The target is a Sel1 repeat family protein from Oceanospirillales.

Target sequence: MKYLLILLITLFFPTVSFGETKESMCLSYVAITGNIKKAHEYQPCLDASDLGIGSAQYSVGMSYGYAGKNDLEERYYRLAANNSNIAAYLSLGHVLRENSPWKAIYWYQRYAATKADGYGYAAILISNLFSELGDASQAEYWLEVCKLSPYKGCTNAYNKKL

Starting nanobody, numbered sequentially rather than by an antibody scheme: QVQLVESGGGSVQAGGSLRLSCAASGKTFFIYFMGWFRQAPGKEREGVAALFISSKKTYYADSVKGRFTVSLDNAKNTVYLQMNSLKPEDTALYYCAAILGHPPRRDPKGDYFYWGQGTQVTVSA

A model of the two together, with the target as the first chain:
Amino acid sequence: MKYLLILLITLFFPTVSFGETKESMCLSYVAITGNIKKAHEYQPCLDASDLGIGSAQYSVGMSYGYAGKNDLEERYYRLAANNSNIAAYLSLGHVLRENSPWKAIYWYQRYAATKADGYGYAAILISNLFSELGDASQAEYWLEVCKLSPYKGCTNAYNKKL
Amino acid sequence: QVQLVESGGGSVQAGGSLRLSCAASGKTFFIYFMGWFRQAPGKEREGVAALFISSKKTYYADSVKGRFTVSLDNAKNTVYLQMNSLKPEDTALYYCAAILGHPPRRDPKGDYFYWGQGTQVTVSA
């Protein structure tokens, strides 16, 4: 009876993949044990990242960011973005905006295209970058995209620069 | 920055239930995950439950699996912790926590966790 019940339970539940198990170990380590700073040293995070699990790749990228390893941080955000992790789009925008503002605009635009709840916020970030680059036409376009969104922070940086 | 405000703590008999709330304000679109931590007197703070905002996936400490449920009300930017079948060992100060999904620049402190002030849960035998 005991062994039959165990067998029936196993047969009724889908088998989790190796990558889903490694993802769960990684994200539990990050969120429950609170070790985001050490995710790049935690083998289940590395294993899940090697399997193309975007959530794990993103967590490893953040871990390298805390360690000041900026090249590795960006590399893992790119891996996560290529695996459809939309948080990585915003993070790529943020890490690229000072030295590569055109690349930052690209990643913010990728985020805005997802129509996630924060798309208006991404639009105002894009508008501000175009303003800093001297493209008033694009800055005005993206400000209007922000204003059409539910985001209430569409106060333009243009007024601050006047 | 993000501000977190907890509520819903209190005293309850063993076997009872409580529901904690954590309302987030500020740069809430940057939150990677929100979670609950607790600290009992004389003990280290421990993670209880977490929810990743984008995937909606949830994770729990082994000690609370099957008894606690974390959920999100996106419209209110509020995370809940439903605590059922409470035990005296669940007595602690419960903190809401959030981590932002980007380290925007080097910070000497290196702490991107945002913490609420905590809400007390007391479970009597």

All structures and binding outcomes here are computed predictions, with no experimental measurement behind them.

The first variant combines F33→D in the binder's CDR1 with P103→Y in CDR3. F33 rests against target V30 and A31, while P103 only grazes target G65, E73 and Y77. In predicted binding, this variant falls far below the starting sequence. No reliable pose emerges, so new contacts cannot be assigned. A charge on a nonpolar patch and a bulky ring replacing proline are both plausible causes.

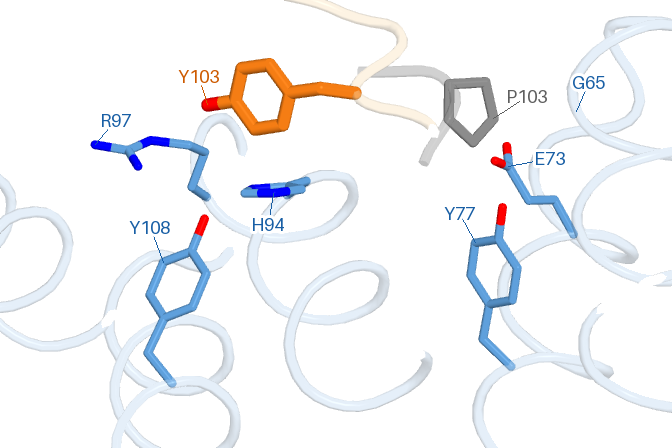
P103→Y near target G65, E73 and Y77, with the old side chain gray, the new one orange and target residues blue. Dashes in these pictures mark polar contacts in a single prediction; some don't hold up in repeat predictions, and the text doesn't count them.

G101→I adds a side chain in CDR3, where the glycine backbone hydrogen-bonds to target Y58 and S91. Incorporating it is predicted to raise affinity, and the variant becomes the parent sequence. I101 gives up those bonds but packs against target A87 and L90, suggesting that covering this hydrophobic patch is worth more.

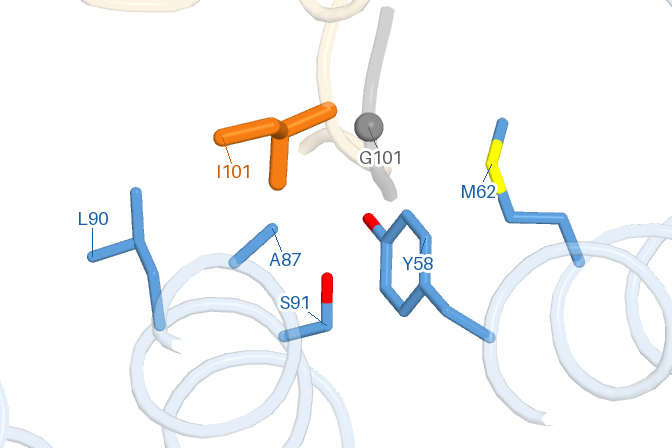
G101→I with target Y58, A87, L90 and S91.

Next come F29→D in CDR1, where the ring lies on target D117 and G118, and Y112→R in CDR3, where the tyrosine meets target M62 and Y66. The prediction is reduced binding. D29 keeps the same neighbors, while R112 contacts target K37 and Y66. Each change puts like charges together, at target D117 and K37 respectively, so either could be responsible.

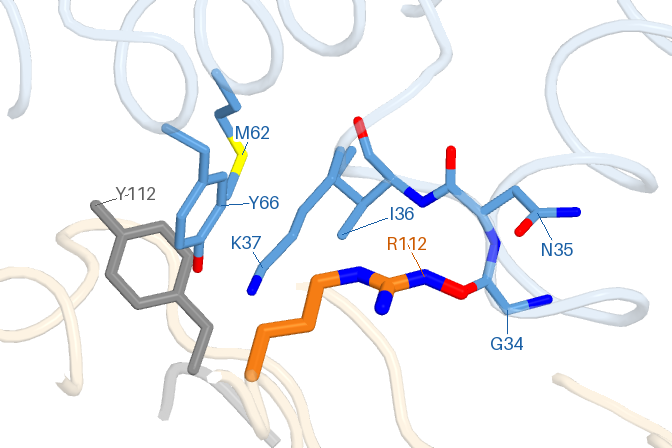
Y112→R with target I36, K37, M62 and Y66.

F52→Y alters a CDR2 ring that sits on target L27 and A31. Its computed effect on binding is neutral. The tyrosine keeps both contacts and hydrogen-bonds to the backbone of target L27, but binder Y32 loses its bond to target S59, which may offset the gain.

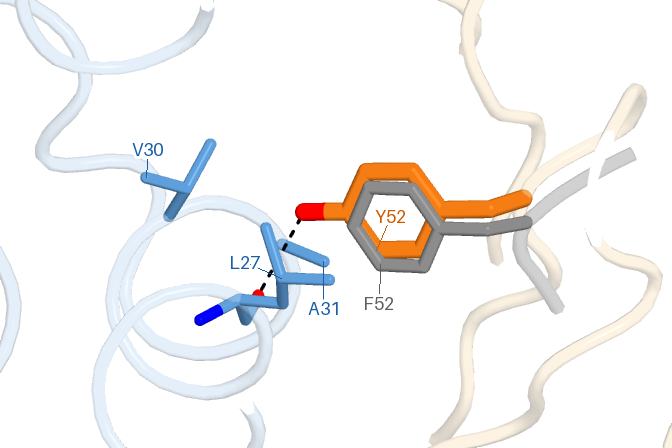
F52→Y with target L27, V30 and A31.

F52→H replaces the same ring, together with P103→T at a proline that now brushes target H94. This variant's predicted binding parallels that of the parent sequence. H52 only skims target S55, and T103 remains marginal. Binder F33 gains contact with target L27, and F29 and I99 also add packing, perhaps compensating for the lost phenylalanine.

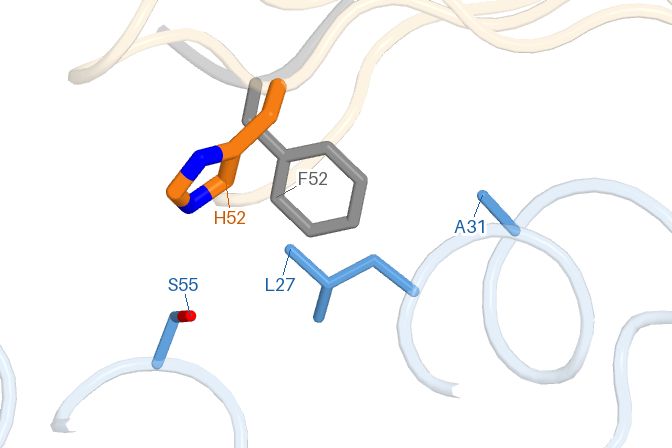
F52→H with target L27, A31 and S55.

R105→K and Y112→P both lie in CDR3. R105 hydrogen-bonds to target N70 and forms a salt bridge with target E73, while Y112 packs on target M62 and Y66. Incorporating the pair is expected to boost affinity, and both changes are carried forward. K105 has no stable contact, but binder R106 takes over the salt bridge, and P112 nestles against target I36, K37 and Y66. Proline may hold the loop in a better-fitting shape, although neither change is isolated.

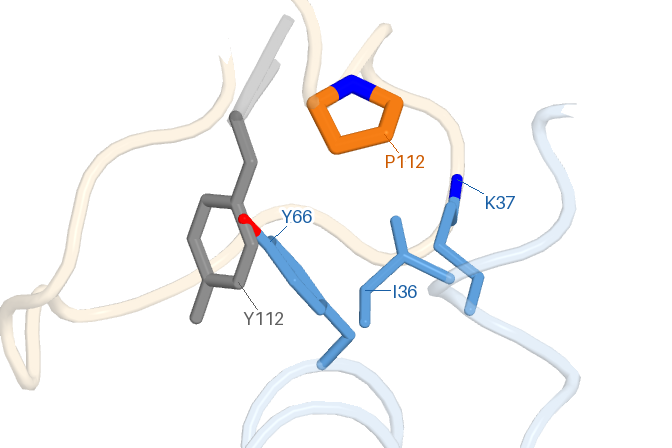
Y112→P with target I36, K37 and Y66, the old binder superimposed on the new pose.

F52→Y is examined again in this parent sequence, where F52 still rests on target L27 and A31. The prediction is essentially unchanged binding. The bond to the target L27 backbone reappears, this time with no loss elsewhere, so it seems to be worth little, possibly because it only replaces bonds to water.

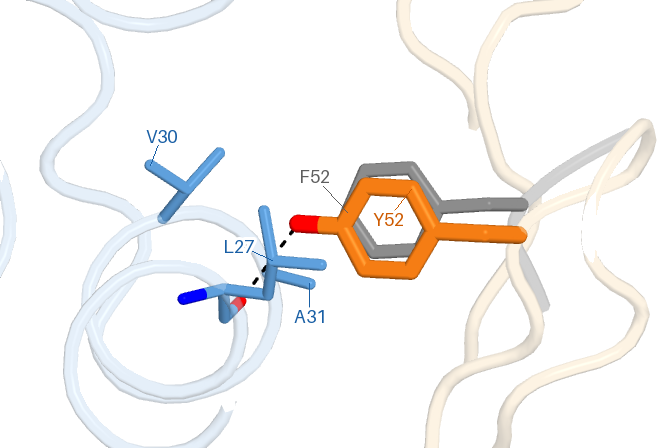
F52→Y beside target L27, V30 and A31.

F33→A removes the ring that covers target V30 and A31, while K56→G removes a CDR2 side chain with no persistent target contact. The computed verdict is neutral. Neither new residue engages the target steadily. Binder I99 picks up target A31 and I36, and binder Y32 gains target A87 while losing its bond to S59. Neighbors can apparently cover for F33, so loss of that ring alone is unlikely to explain the first variant.

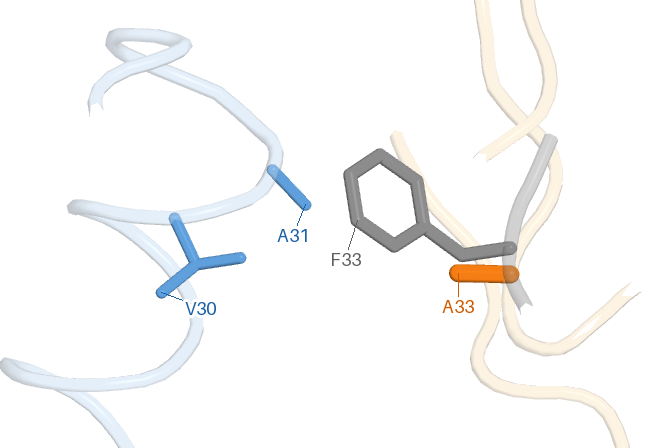
F33→A with target V30 and A31.

In CDR2, F52→L replaces the ring on target L27 and A31, and S54→V replaces a serine without a steady partner. The variant is predicted to bind about as well as the parent sequence. L52 lightly touches target L27 and S55, and V54 just reaches target I86. Binder F33 again extends to target L27, which may explain why position 52 is so tolerant.

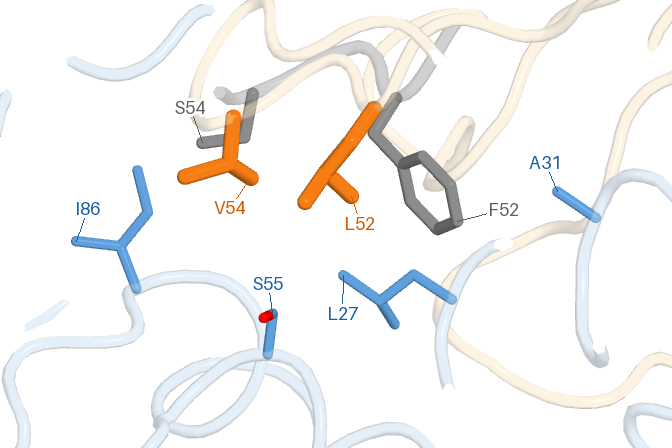
F52→L and S54→V with target L27, A31, S55 and I86.

F30→I affects a CDR1 ring on target L90 and Y121, and Y59→I a CDR2 ring on target S24, L27 and I32. Incorporating both is not expected to alter affinity appreciably. I30 retains only a glancing contact with target Y121, while I59 packs against target L27, S28 and I32. Neither site appears to require an aromatic side chain.

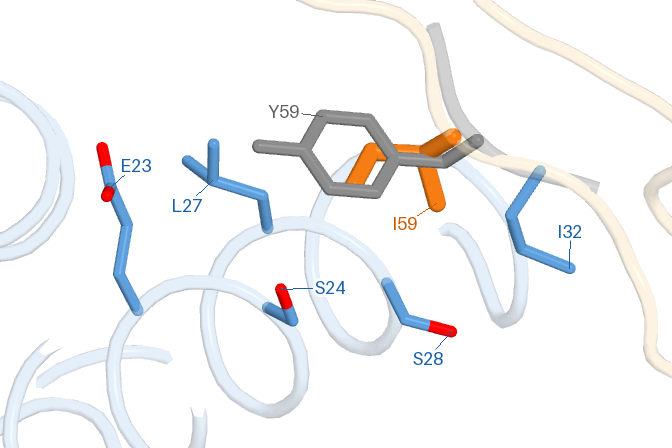
Y59→I with target S24, L27, S28 and I32.

F30→L and Y32→L change CDR1 together. F30 contacts target L90 and Y121, while Y32 packs on target Y58 and M62 and hydrogen-bonds to target S59 and the S55 backbone. The prediction is enhanced binding, and both leucines enter the parent sequence. L30 keeps only target Y121, and L32 only target Y58. These reduced contacts do not explain the gain; smaller side chains may let the loop settle more easily, but neither can be credited alone.

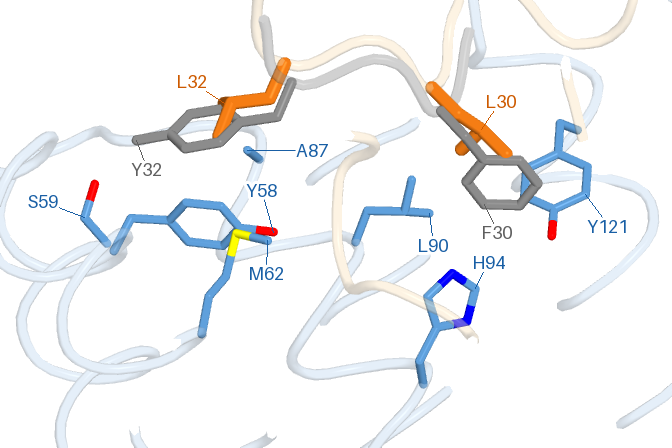
Y32→L and F30→L with target Y58, S59, M62, L90 and Y121.

A50→M enlarges a CDR2 residue that scarcely reaches target A31 and I32, while F52→L again removes the ring from target L27 and A31. The modelled effect on binding is neutral. M50 now packs on target A31 and I32, but L52 makes only faint contact. Elsewhere, binder L32 gains target M62 while binder L30 loses target Y121, among other shifts, so packing seems to be redistributed without net benefit.

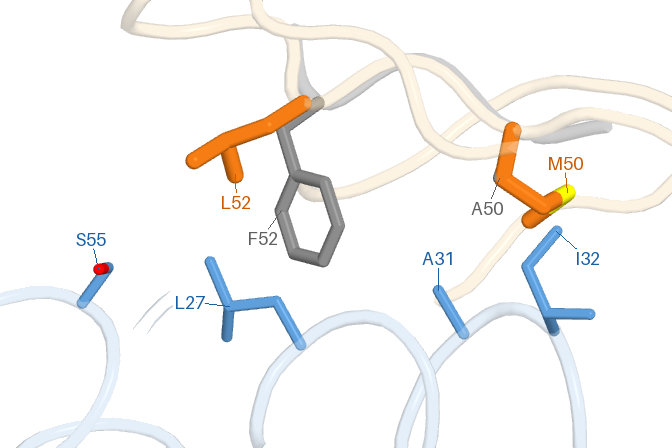
A50→M and F52→L with target L27, A31, I32 and S55.

Y59→W enlarges the ring on target S24, L27 and I32, and I101→V shortens the side chain on target A87 and L90. In predicted binding, the variant greatly underperforms the parent sequence. V101 keeps both contacts and adds a backbone hydrogen bond to target Y58, whereas W59 retains only target I32. Binder K57 loses its salt bridge to target E23, and binder P112 loses target Y66. Tryptophan may be too bulky for this helix face, though a cost from valine cannot be excluded.

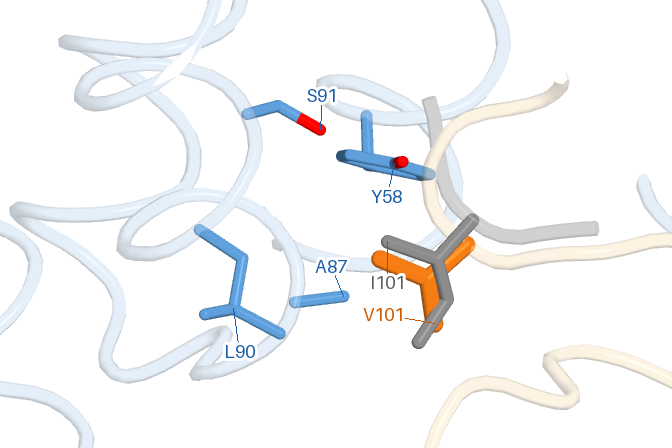
I101→V with target Y58, A87, L90 and S91.

F33→L substitutes an aliphatic side chain for the ring on target V30 and A31. Incorporating it is predicted to leave affinity about the same. L33 keeps target A31, while binder A50 and I99 gain contact with target A31 and I36 respectively. As with alanine, nearby residues appear to make up the difference.

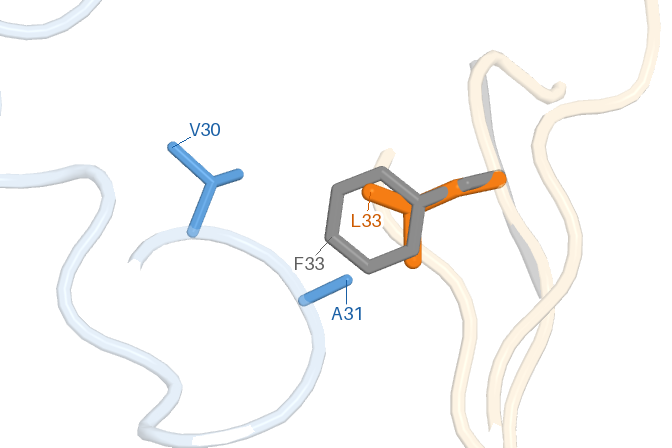
F33→L with target V30 and A31.

L32→S in CDR1 replaces the leucine on target Y58, and F113→H in CDR3 replaces a ring on target G34. The prediction is weaker binding. S32 hardly reaches target Y58, while H113 stays on target G34. Lost hydrophobic packing at position 32 is the likelier cause, although the more polar histidine may contribute.

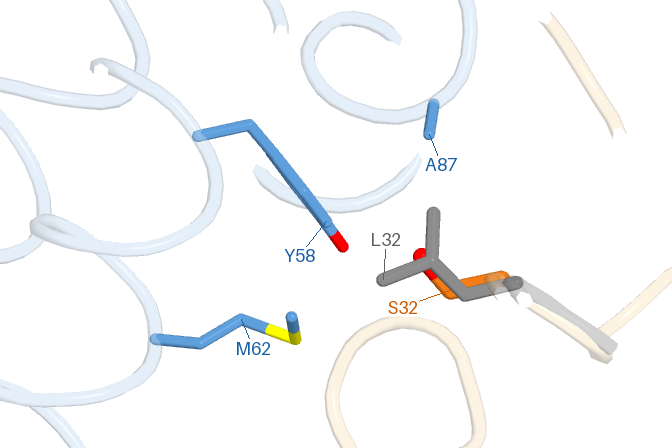
L32→S with target Y58, M62 and A87.

The best design overall carries F30→L, Y32→L, G101→I, R105→K and Y112→P. It has a confidently modelled interface and is predicted to bind far better than the starting nanobody.

Final sequence: QVQLVESGGGSVQAGGSLRLSCAASGKTFLILFMGWFRQAPGKEREGVAALFISSKKTYYADSVKGRFTVSLDNAKNTVYLQMNSLKPEDTALYYCAAILIHPPKRDPKGDPFYWGQGTQVTVSA

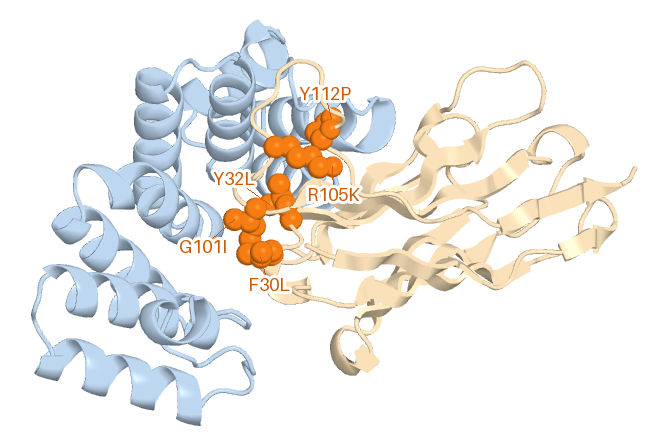
The final complex, with the target pale blue, the binder pale orange and side chains that differ from the start as orange spheres.

Against this target, the predictions favor moderately sized hydrophobic side chains on the helical surfaces. The clearest case is binder I101 on target A87 and L90. Leucines at binder positions 30 and 32, facing target Y121 and Y58, are favored as a pair, as is P112 on target I36, K37 and Y66 together with K105. The modelled interface also retains binder F29 on target D117, G118, Y121 and Y151, and binder Y59 on target S24, L27 and I32, where isoleucine is tolerated. Its polar anchors include salt bridges from binder K57 and R106 to target E23 and E73, and backbone hydrogen bonds from binder G47 to target I32, H102 to target Y58, and P108 and G110 to target K37.

Binder positions 33 and 52 accept several uncharged side chains with little predicted effect. The predictions disfavor charge on the nonpolar patch at position 33, like charges opposite target D117 or K37, tryptophan at 59 and a small polar residue at 32. Each of these appears only alongside a second change (P103→Y, I101→V and F113→H are equally unresolved), so the cautions remain inferences.